Client: The target is a HigA family addiction module antidote protein from the Telluria group.

Target sequence: MRTRLEEIHPGEILLAEFLQPLGLTISQLAQEIEVGQEVLATVVDRREAITADLAQRLGKRFKVSAQFWLNLQAEYDKRMLLGHLLP

Starting nanobody, numbered sequentially: QVQLQESGGGLVQAGGSLRLSCAASGSIGSVILWTWYRQAPGKQREWVATMESSGSTSYASSVEGRFTLSRDNAKNTVYLQMNSLKPEDTAVYYCNLFDLRGSYWGQGTQVTVSS

This is the structural model for those sequences.
């Protein structure tokens, strides 16, 4: 059974590479970067894209560029358009 | 599955240099990120540096200008060159690879910087 073709949403990277390894919750991060919990929750749940504003706040908090997050979003959007919109 | 092996740690005096290596083996997919983390005794793990698949790098402010991340694609290996080391850099350094299938961790390599 093959499920390995799922496209990686930037929210999965936020969860797996930043929240979990650093012991941060969505609630804690939302407070620290001054956004609503729902903004982060929808991104982590793959329901919303990372906006430019969120990318800047995440970049400041985690010391990666805002462009890092925007590049991840652009790659996700490209992969969803090119091959996986109709599974 | 992917196995990661860190190496290059050790004891060094303040001001010195070390080069850490992280070699990946096994069924490596399309790599999205290579990341170094570190964890000092009694402290939370912290992010150190990340390389995107494009080769673009980002660094924590505490190490920017002193640490350099590079990659050898033929060997599936990333390197962390650590210059101007300080006692506060003392930690276990962990390599992480993130690809389409998930996140993979090495066992860590100890770096100890004496004053």
């Amino acid at each position: 059974m093959r499920t390995r073709l799922e496209e990686i949403h930037p929210g999965e990277i936020l969860l797996a590479e930043f929240l979990q390894p650093l012991g941060l919750t969505i609630s804690q991060l939302a407070q620290e970067i001054e956004v609503g919990q729902e903004v982060l929750a929808t991104v982590v749940d793959r329901r919303e894209a990372i906006t430019a504003d969120l990318a800047q706040r995440l970049g400041k908090r985690f010391k990666v560029s805002a462009q890092f997050w925007l590049n991840l979003q652009a790659e996700y959007d490209k992969r969803m358009l090119l091959g996986h919109l109709l599974p | 599955q992917v196995q990661l092996q860190e190496s290059g740690g050790g004891l060094v005096q303040a001001g010195g240099s070390l080069r850490l290596s992280c070699a990946a083996s096994g069924s490596i997919g399309s790599v999205i990120l290579w990341t170094w983390y570190r964890q000092a005794p009694g402290k939370q793990r912290e992010w150190v540096a990340t390389m995107e698949s494009s080769g673009s790098t980002s660094y924590a402010s505490s190490v920017e200008g002193r640490f350099t991340l590079s990659r050898d694609n033929a060997k599936n290996t990333v390197y962390l060159q650590m210059n101007s080391l300080k006692p506060e850099d003392t930690a276990v350094y962990y390599c992480n690879l993130f690809d389409l299938r998930g996140s993979y961790w090495g066992q860590g390599t100890q770096v100890t910087v004496s004053s």

Consultant: All structures and binding effects here are computed rather than measured, so they may be mistaken.

Client: Judge the variant with L33Y and F98L: does predicted binding drop?

Consultant: Yes, it drops. In the starting design, our reference, binder L33 in CDR1 rests on target F68, while F98 in CDR3 lies against target I8, I13 and E17. The variant has no reliable placement. Tyrosine adds bulk and a hydroxyl, and leucine gives up a ring, but their effects cannot be separated here.

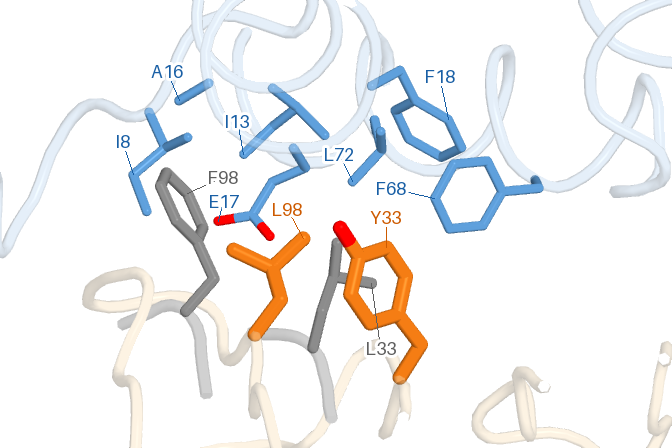
Binder F98L and L33Y near target I8, I13, E17 and F68, with old side chains gray, new ones orange and target residues blue. The close-ups each come from a single predicted structure, whose polar contacts are dashed; the discussion ignores those that don't recur across predictions.

Client: Would you keep or drop N96Q with S103A?

Consultant: Drop it; predicted binding suffers. In CDR3, N96 only grazes target E17, but S103 hydrogen-bonds to it. Alanine has no hydroxyl to make that bond, which may matter, though the longer glutamine could also contribute. The variant's position is uncertain.

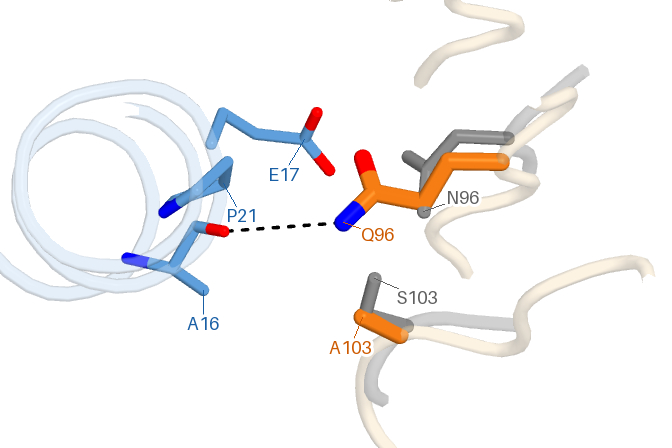
N96Q and S103A beside target A16, E17 and P21.

Client: Is it correct that I32V with E52R outperforms the reference?

Consultant: Incorrect; it is predicted to underperform. Binder I32 in CDR1 touches target I8, and E52 in CDR2 lies against target F68. Valine shortens the first, while arginine lengthens the second and reverses its charge. With no trustworthy pose, neither can be singled out.

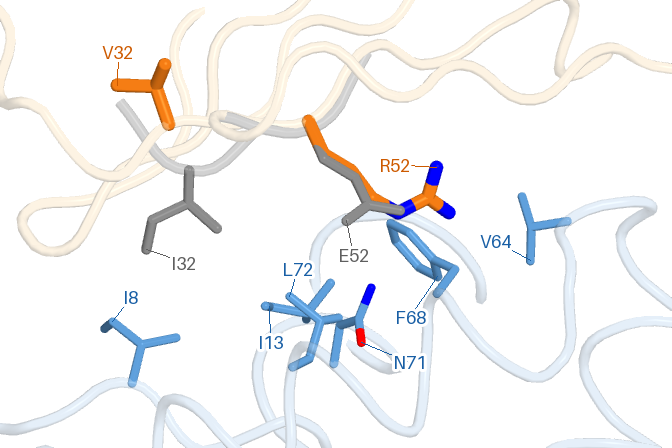
E52R and I32V overlaid on the earlier pose, near target I8, V64 and F68.

Client: Describe the change in predicted affinity from L33V with S103N.

Consultant: Predicted affinity falls. Valine has less reach than leucine toward target F68, and asparagine replaces the hydroxyl bonded to target E17 with a larger amide. Either could weaken an existing contact, and no dependable arrangement emerges.

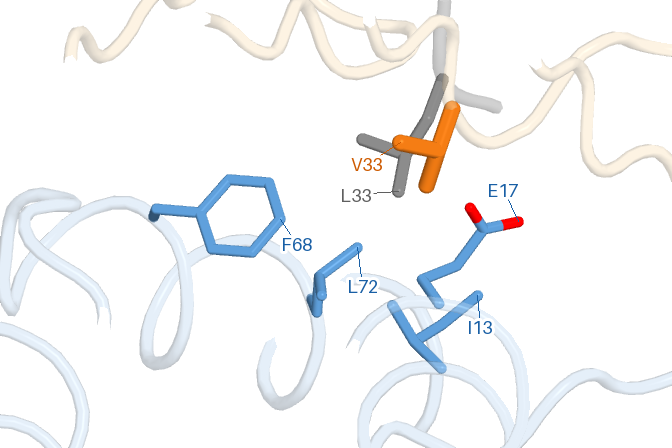
L33V near target I13, E17, F68 and L72.

Client: Judge L33Y with S58R: does binding drop?

Consultant: Yes, it is expected to, and the complex is poorly defined. Binder S58 in CDR2 skims the target loop K63, V64 and S65, so arginine might bring unwelcome positive charge near that lysine. Tyrosine also replaces the leucine against target F68 again, which makes it a suspect.

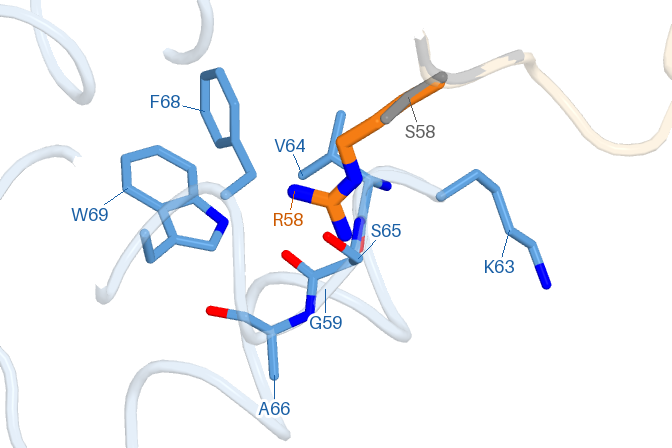
S58R overlaid on the earlier pose, near target K63, V64 and S65.

Client: Keep or drop E52Y with F98K?

Consultant: Drop it; modelled binding weakens. Lysine might pair with target E17, but it puts a charge where binder F98 covers the nonpolar I8 and I13. Tyrosine at 52 offers target F68 an aromatic partner, yet the pair yields no convincing pose.

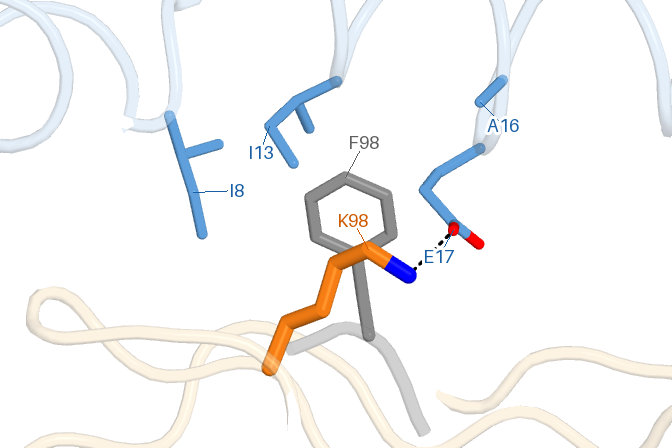
F98K beside target I8, I13, A16 and E17.

Client: Does L33V with S58F outperform the reference?

Consultant: No, it underperforms in the prediction. The leucine against target F68 shrinks, while a large ring replaces the serine at the edge of the target's K63 loop. Lost packing and crowding are both plausible, but the placement is too doubtful to tell.

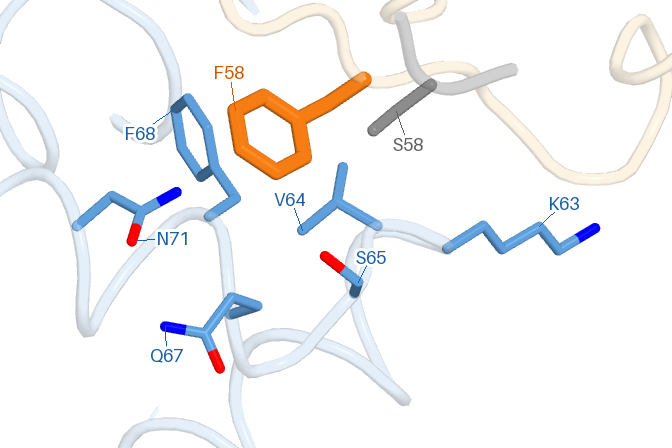
S58F near target K63, V64, S65 and F68.

Client: How does predicted affinity respond to E52Y with S58I?

Consultant: It falls. Both CDR2 positions become larger and more hydrophobic, one by target F68 and the other by the K63 loop, and the binder finds no clear position. This edge may prefer polar side chains, although neither substitution is isolated.

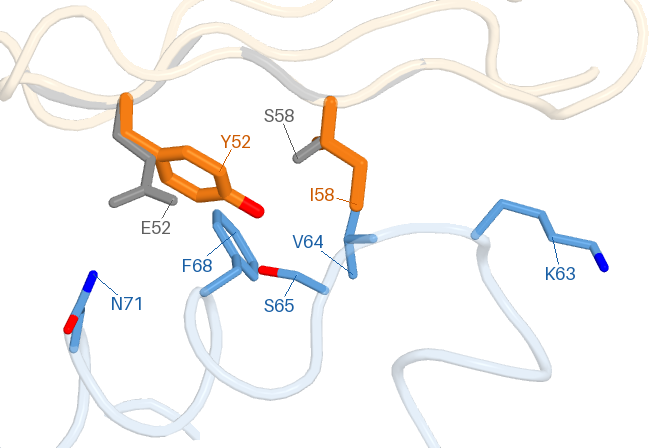
S58I and E52Y overlaid on the earlier pose, near target K63, V64, S65 and F68.

Client: Judge L33G alone: does binding drop?

Consultant: Yes, predicted binding drops. Glycine removes the side chain that meets target F68 and makes the backbone more flexible. This single change leaves the pose unresolved, suggesting that the leucine helps seat the binder.

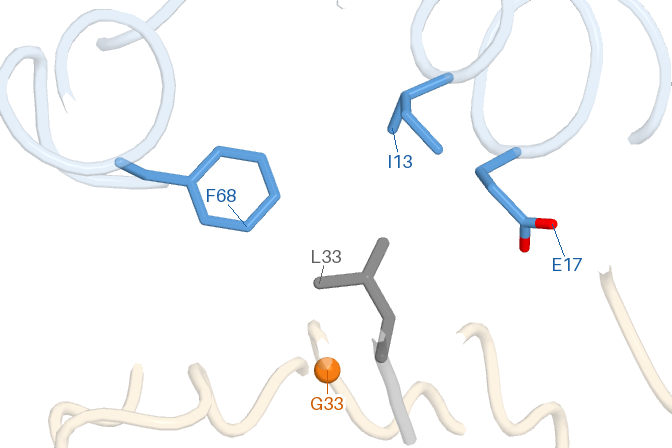
L33G near target I13, E17 and F68.

Client: Would you keep F98L with S103T?

Consultant: Keep it; predicted binding improves, and this becomes the reference. The binder shifts on the target. L98 retains contact with target I13 and E17, exchanging I8 for F68. T103 preserves the hydrogen bond to E17 and also packs against it, plausibly through its extra methyl. Elsewhere, binder I32 gains contact with target F68 and L72, and framework R45 with target P21.

The substitutions share the credit. F98L also appears in the weaker variant containing L33Y, so its value has to be read alongside its partner.

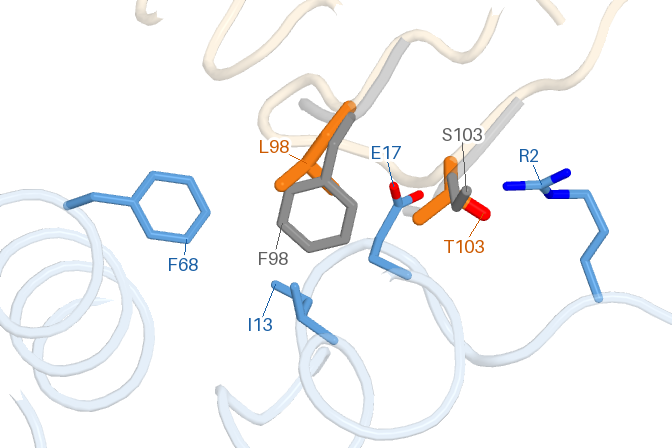
F98L and S103T near target I13, E17 and F68, with the earlier binder overlaid on the new pose.

Client: Is it correct that L33V alone outperforms this reference?

Consultant: Incorrect; it is predicted to underperform by a wide margin, with no credible pose. Valine is hydrophobic too, but it is shorter and branches nearer the backbone. Reaching target F68 therefore seems to depend on leucine's length and shape.

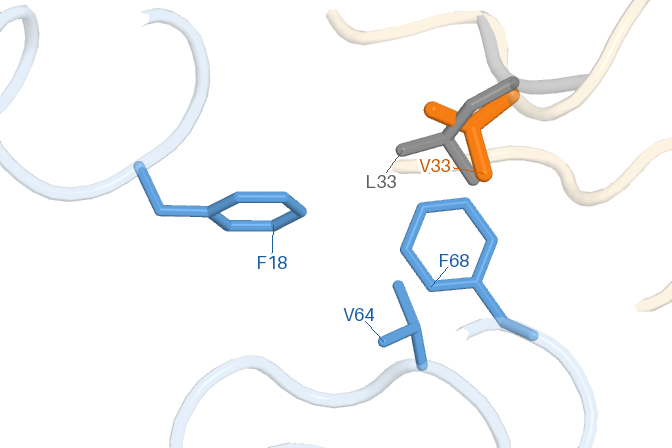
L33V overlaid on the earlier pose, near target F18, V64 and F68.

Client: Describe the change in predicted affinity from I32L with L100G.

Consultant: Predicted affinity rises, so both carry forward into the reference. Before the change, binder I32 lies against target F68 and L72, and L100 in CDR3 against target E75. Afterward L32 only brushes the same pair, and G100 lightly touches target I8 and R79. These thinner contacts don't explain the gain. Removing a greasy side chain from beside a glutamate, or loosening CDR3, might help.

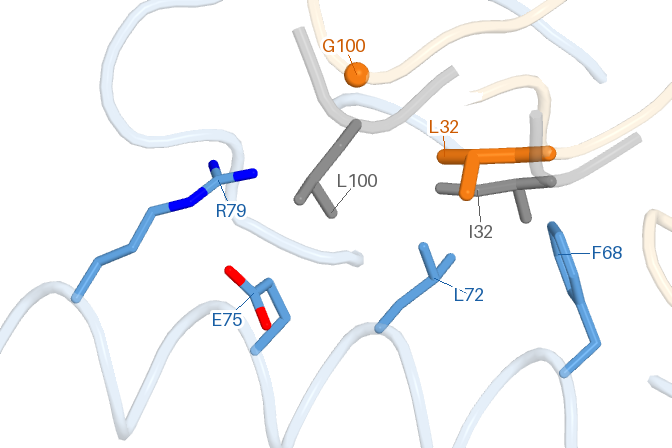
L100G and I32L near target F68, L72, E75 and R79.

Client: Judge T103K: does binding drop?

Consultant: Yes, the prediction drops sharply, and the binder's placement becomes unreliable. Lysine looks like a natural partner for target E17, but T103 already bonds to it at short range. The long side chain probably fits that spacing poorly, despite its complementary charge.

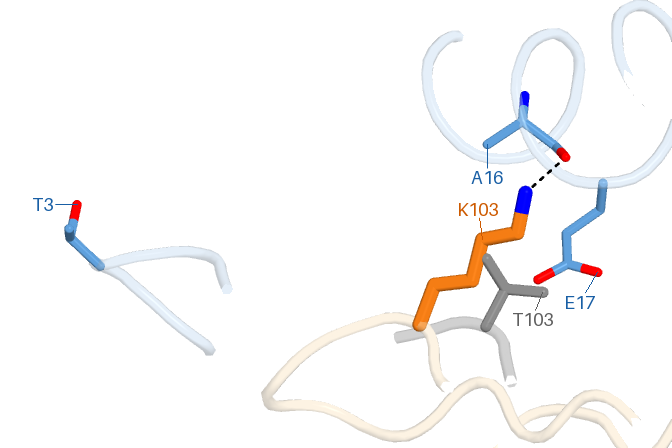
T103K beside target T3, A16 and E17.

Client: Keep or drop E52D with T103S?

Consultant: Drop it; predicted binding suffers badly. In the current reference, binder E52 packs against target V64 and S65 and hydrogen-bonds to both the backbone and side chain of S65. D52 makes no lasting target contact. S103 still bonds to target E17, so suspicion falls on the aspartate.

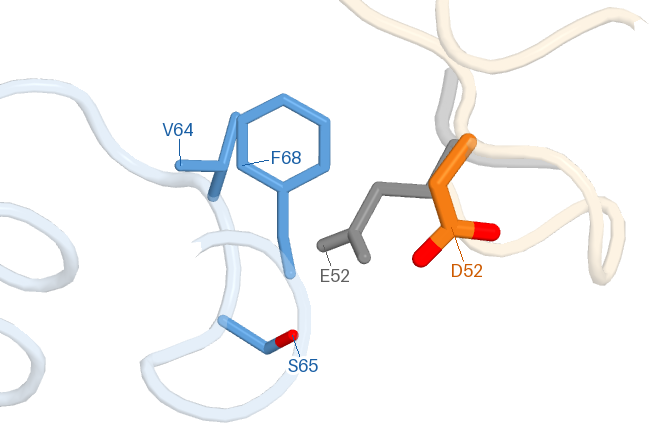
E52D near target V64, S65 and F68.

Client: Does E52D by itself outperform the reference?

Consultant: No, it is predicted to be far weaker even with T103 retained. The pose moves, and D52 again loses the hold on target V64 and S65. Aspartate has the same charge but is a methylene shorter, so glutamate's reach appears to be what this loop needs.

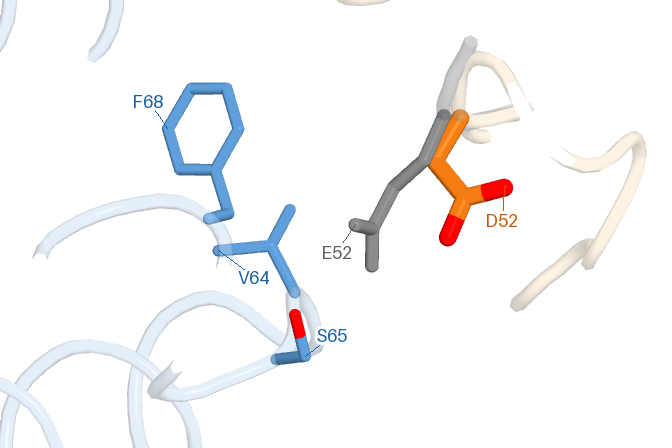
E52D alone beside target V64, S65 and F68.

Client: What happens to predicted affinity with L33T and Y104L?

Consultant: It falls steeply, with no well-supported pose. Binder L33 now nestles among target F18, V64 and F68, a hydrophobic patch likely to suit a short, polar threonine poorly. That fits the other losses at 33, though Y104L in CDR3 also removes a ring lying against target R2.

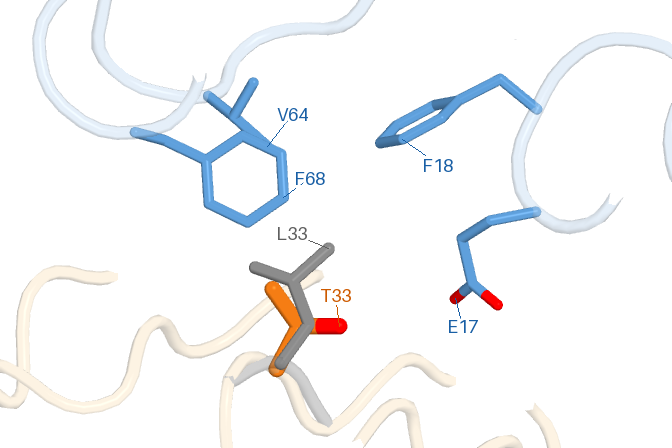
L33T overlaid on the earlier pose, near target E17, F18, V64 and F68.

Client: Judge Y104N: does binding drop?

Consultant: No, predicted binding climbs, and this becomes the reference. Binder Y104 rests against target R2, whereas N104 has no persistent target contact. That contact is evidently dispensable in the model, though losing it doesn't account for the improvement. It also suggests L33T is the likelier cause of the previous step's loss.

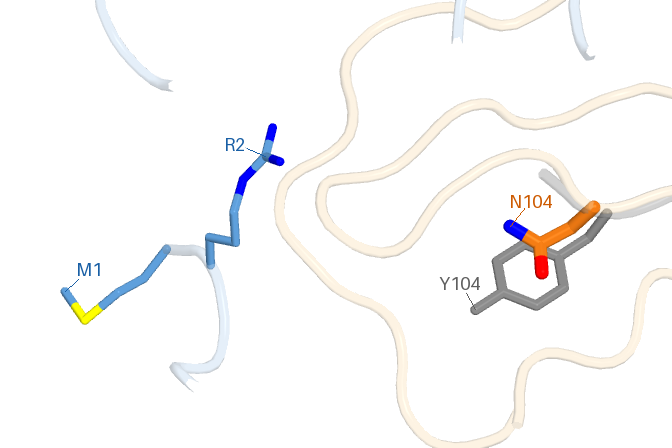
Y104N near target M1 and R2.

Client: Which design is best overall?

Consultant: The one carrying I32L, F98L, L100G, S103T and Y104N. It is predicted to bind far better than the start, with a confidently modelled interface.

Final sequence: QVQLQESGGGLVQAGGSLRLSCAASGSIGSVLLWTWYRQAPGKQREWVATMESSGSTSYASSVEGRFTLSRDNAKNTVYLQMNSLKPEDTAVYYCNLLDGRGTNWGQGTQVTVSS

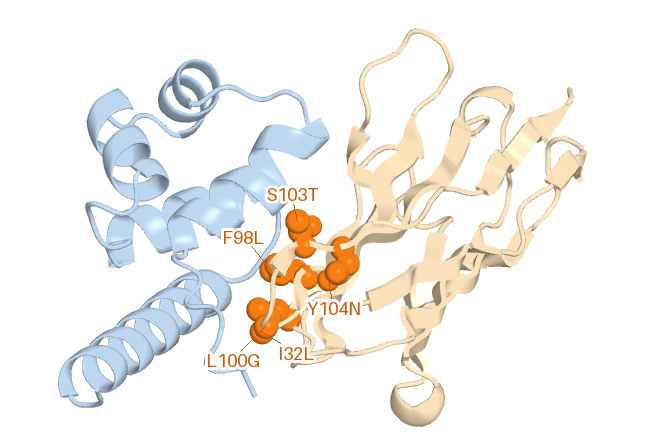
The whole final complex, with the target pale blue, the binder pale orange and side chains that differ from the start as orange spheres.

Client: What does this target want from a binder?

Consultant: The predictions favor leucines on its largely helical hydrophobic surface: binder L33 against target F18, V64 and F68, and L98 against target I13, E17 and F68. Around these, they favor polar groups of suitable length. Binder E52 reaches target S65, the small S58 bonds to the backbone of target K63, and T103 offers a hydroxyl to target E17.

The framework contributes too. Binder Y37 bonds to the backbone of target E17 and packs on P21 and L22, W105 meets P21, and W47 meets K63. In CDR3, R101 touches target T3. None of these four is varied, so their preferences remain untested.

The predictions argue most clearly against shrinking 33, shortening 52 or placing lysine at 103. Bulk at 33 or 58 and lysine at 98 also look unfavorable, though only from paired substitutions. Positions 100 and 104 appear to need no large side chain. Across this surface, the predictions favor matching length and shape over simply adding contacts or opposite charges.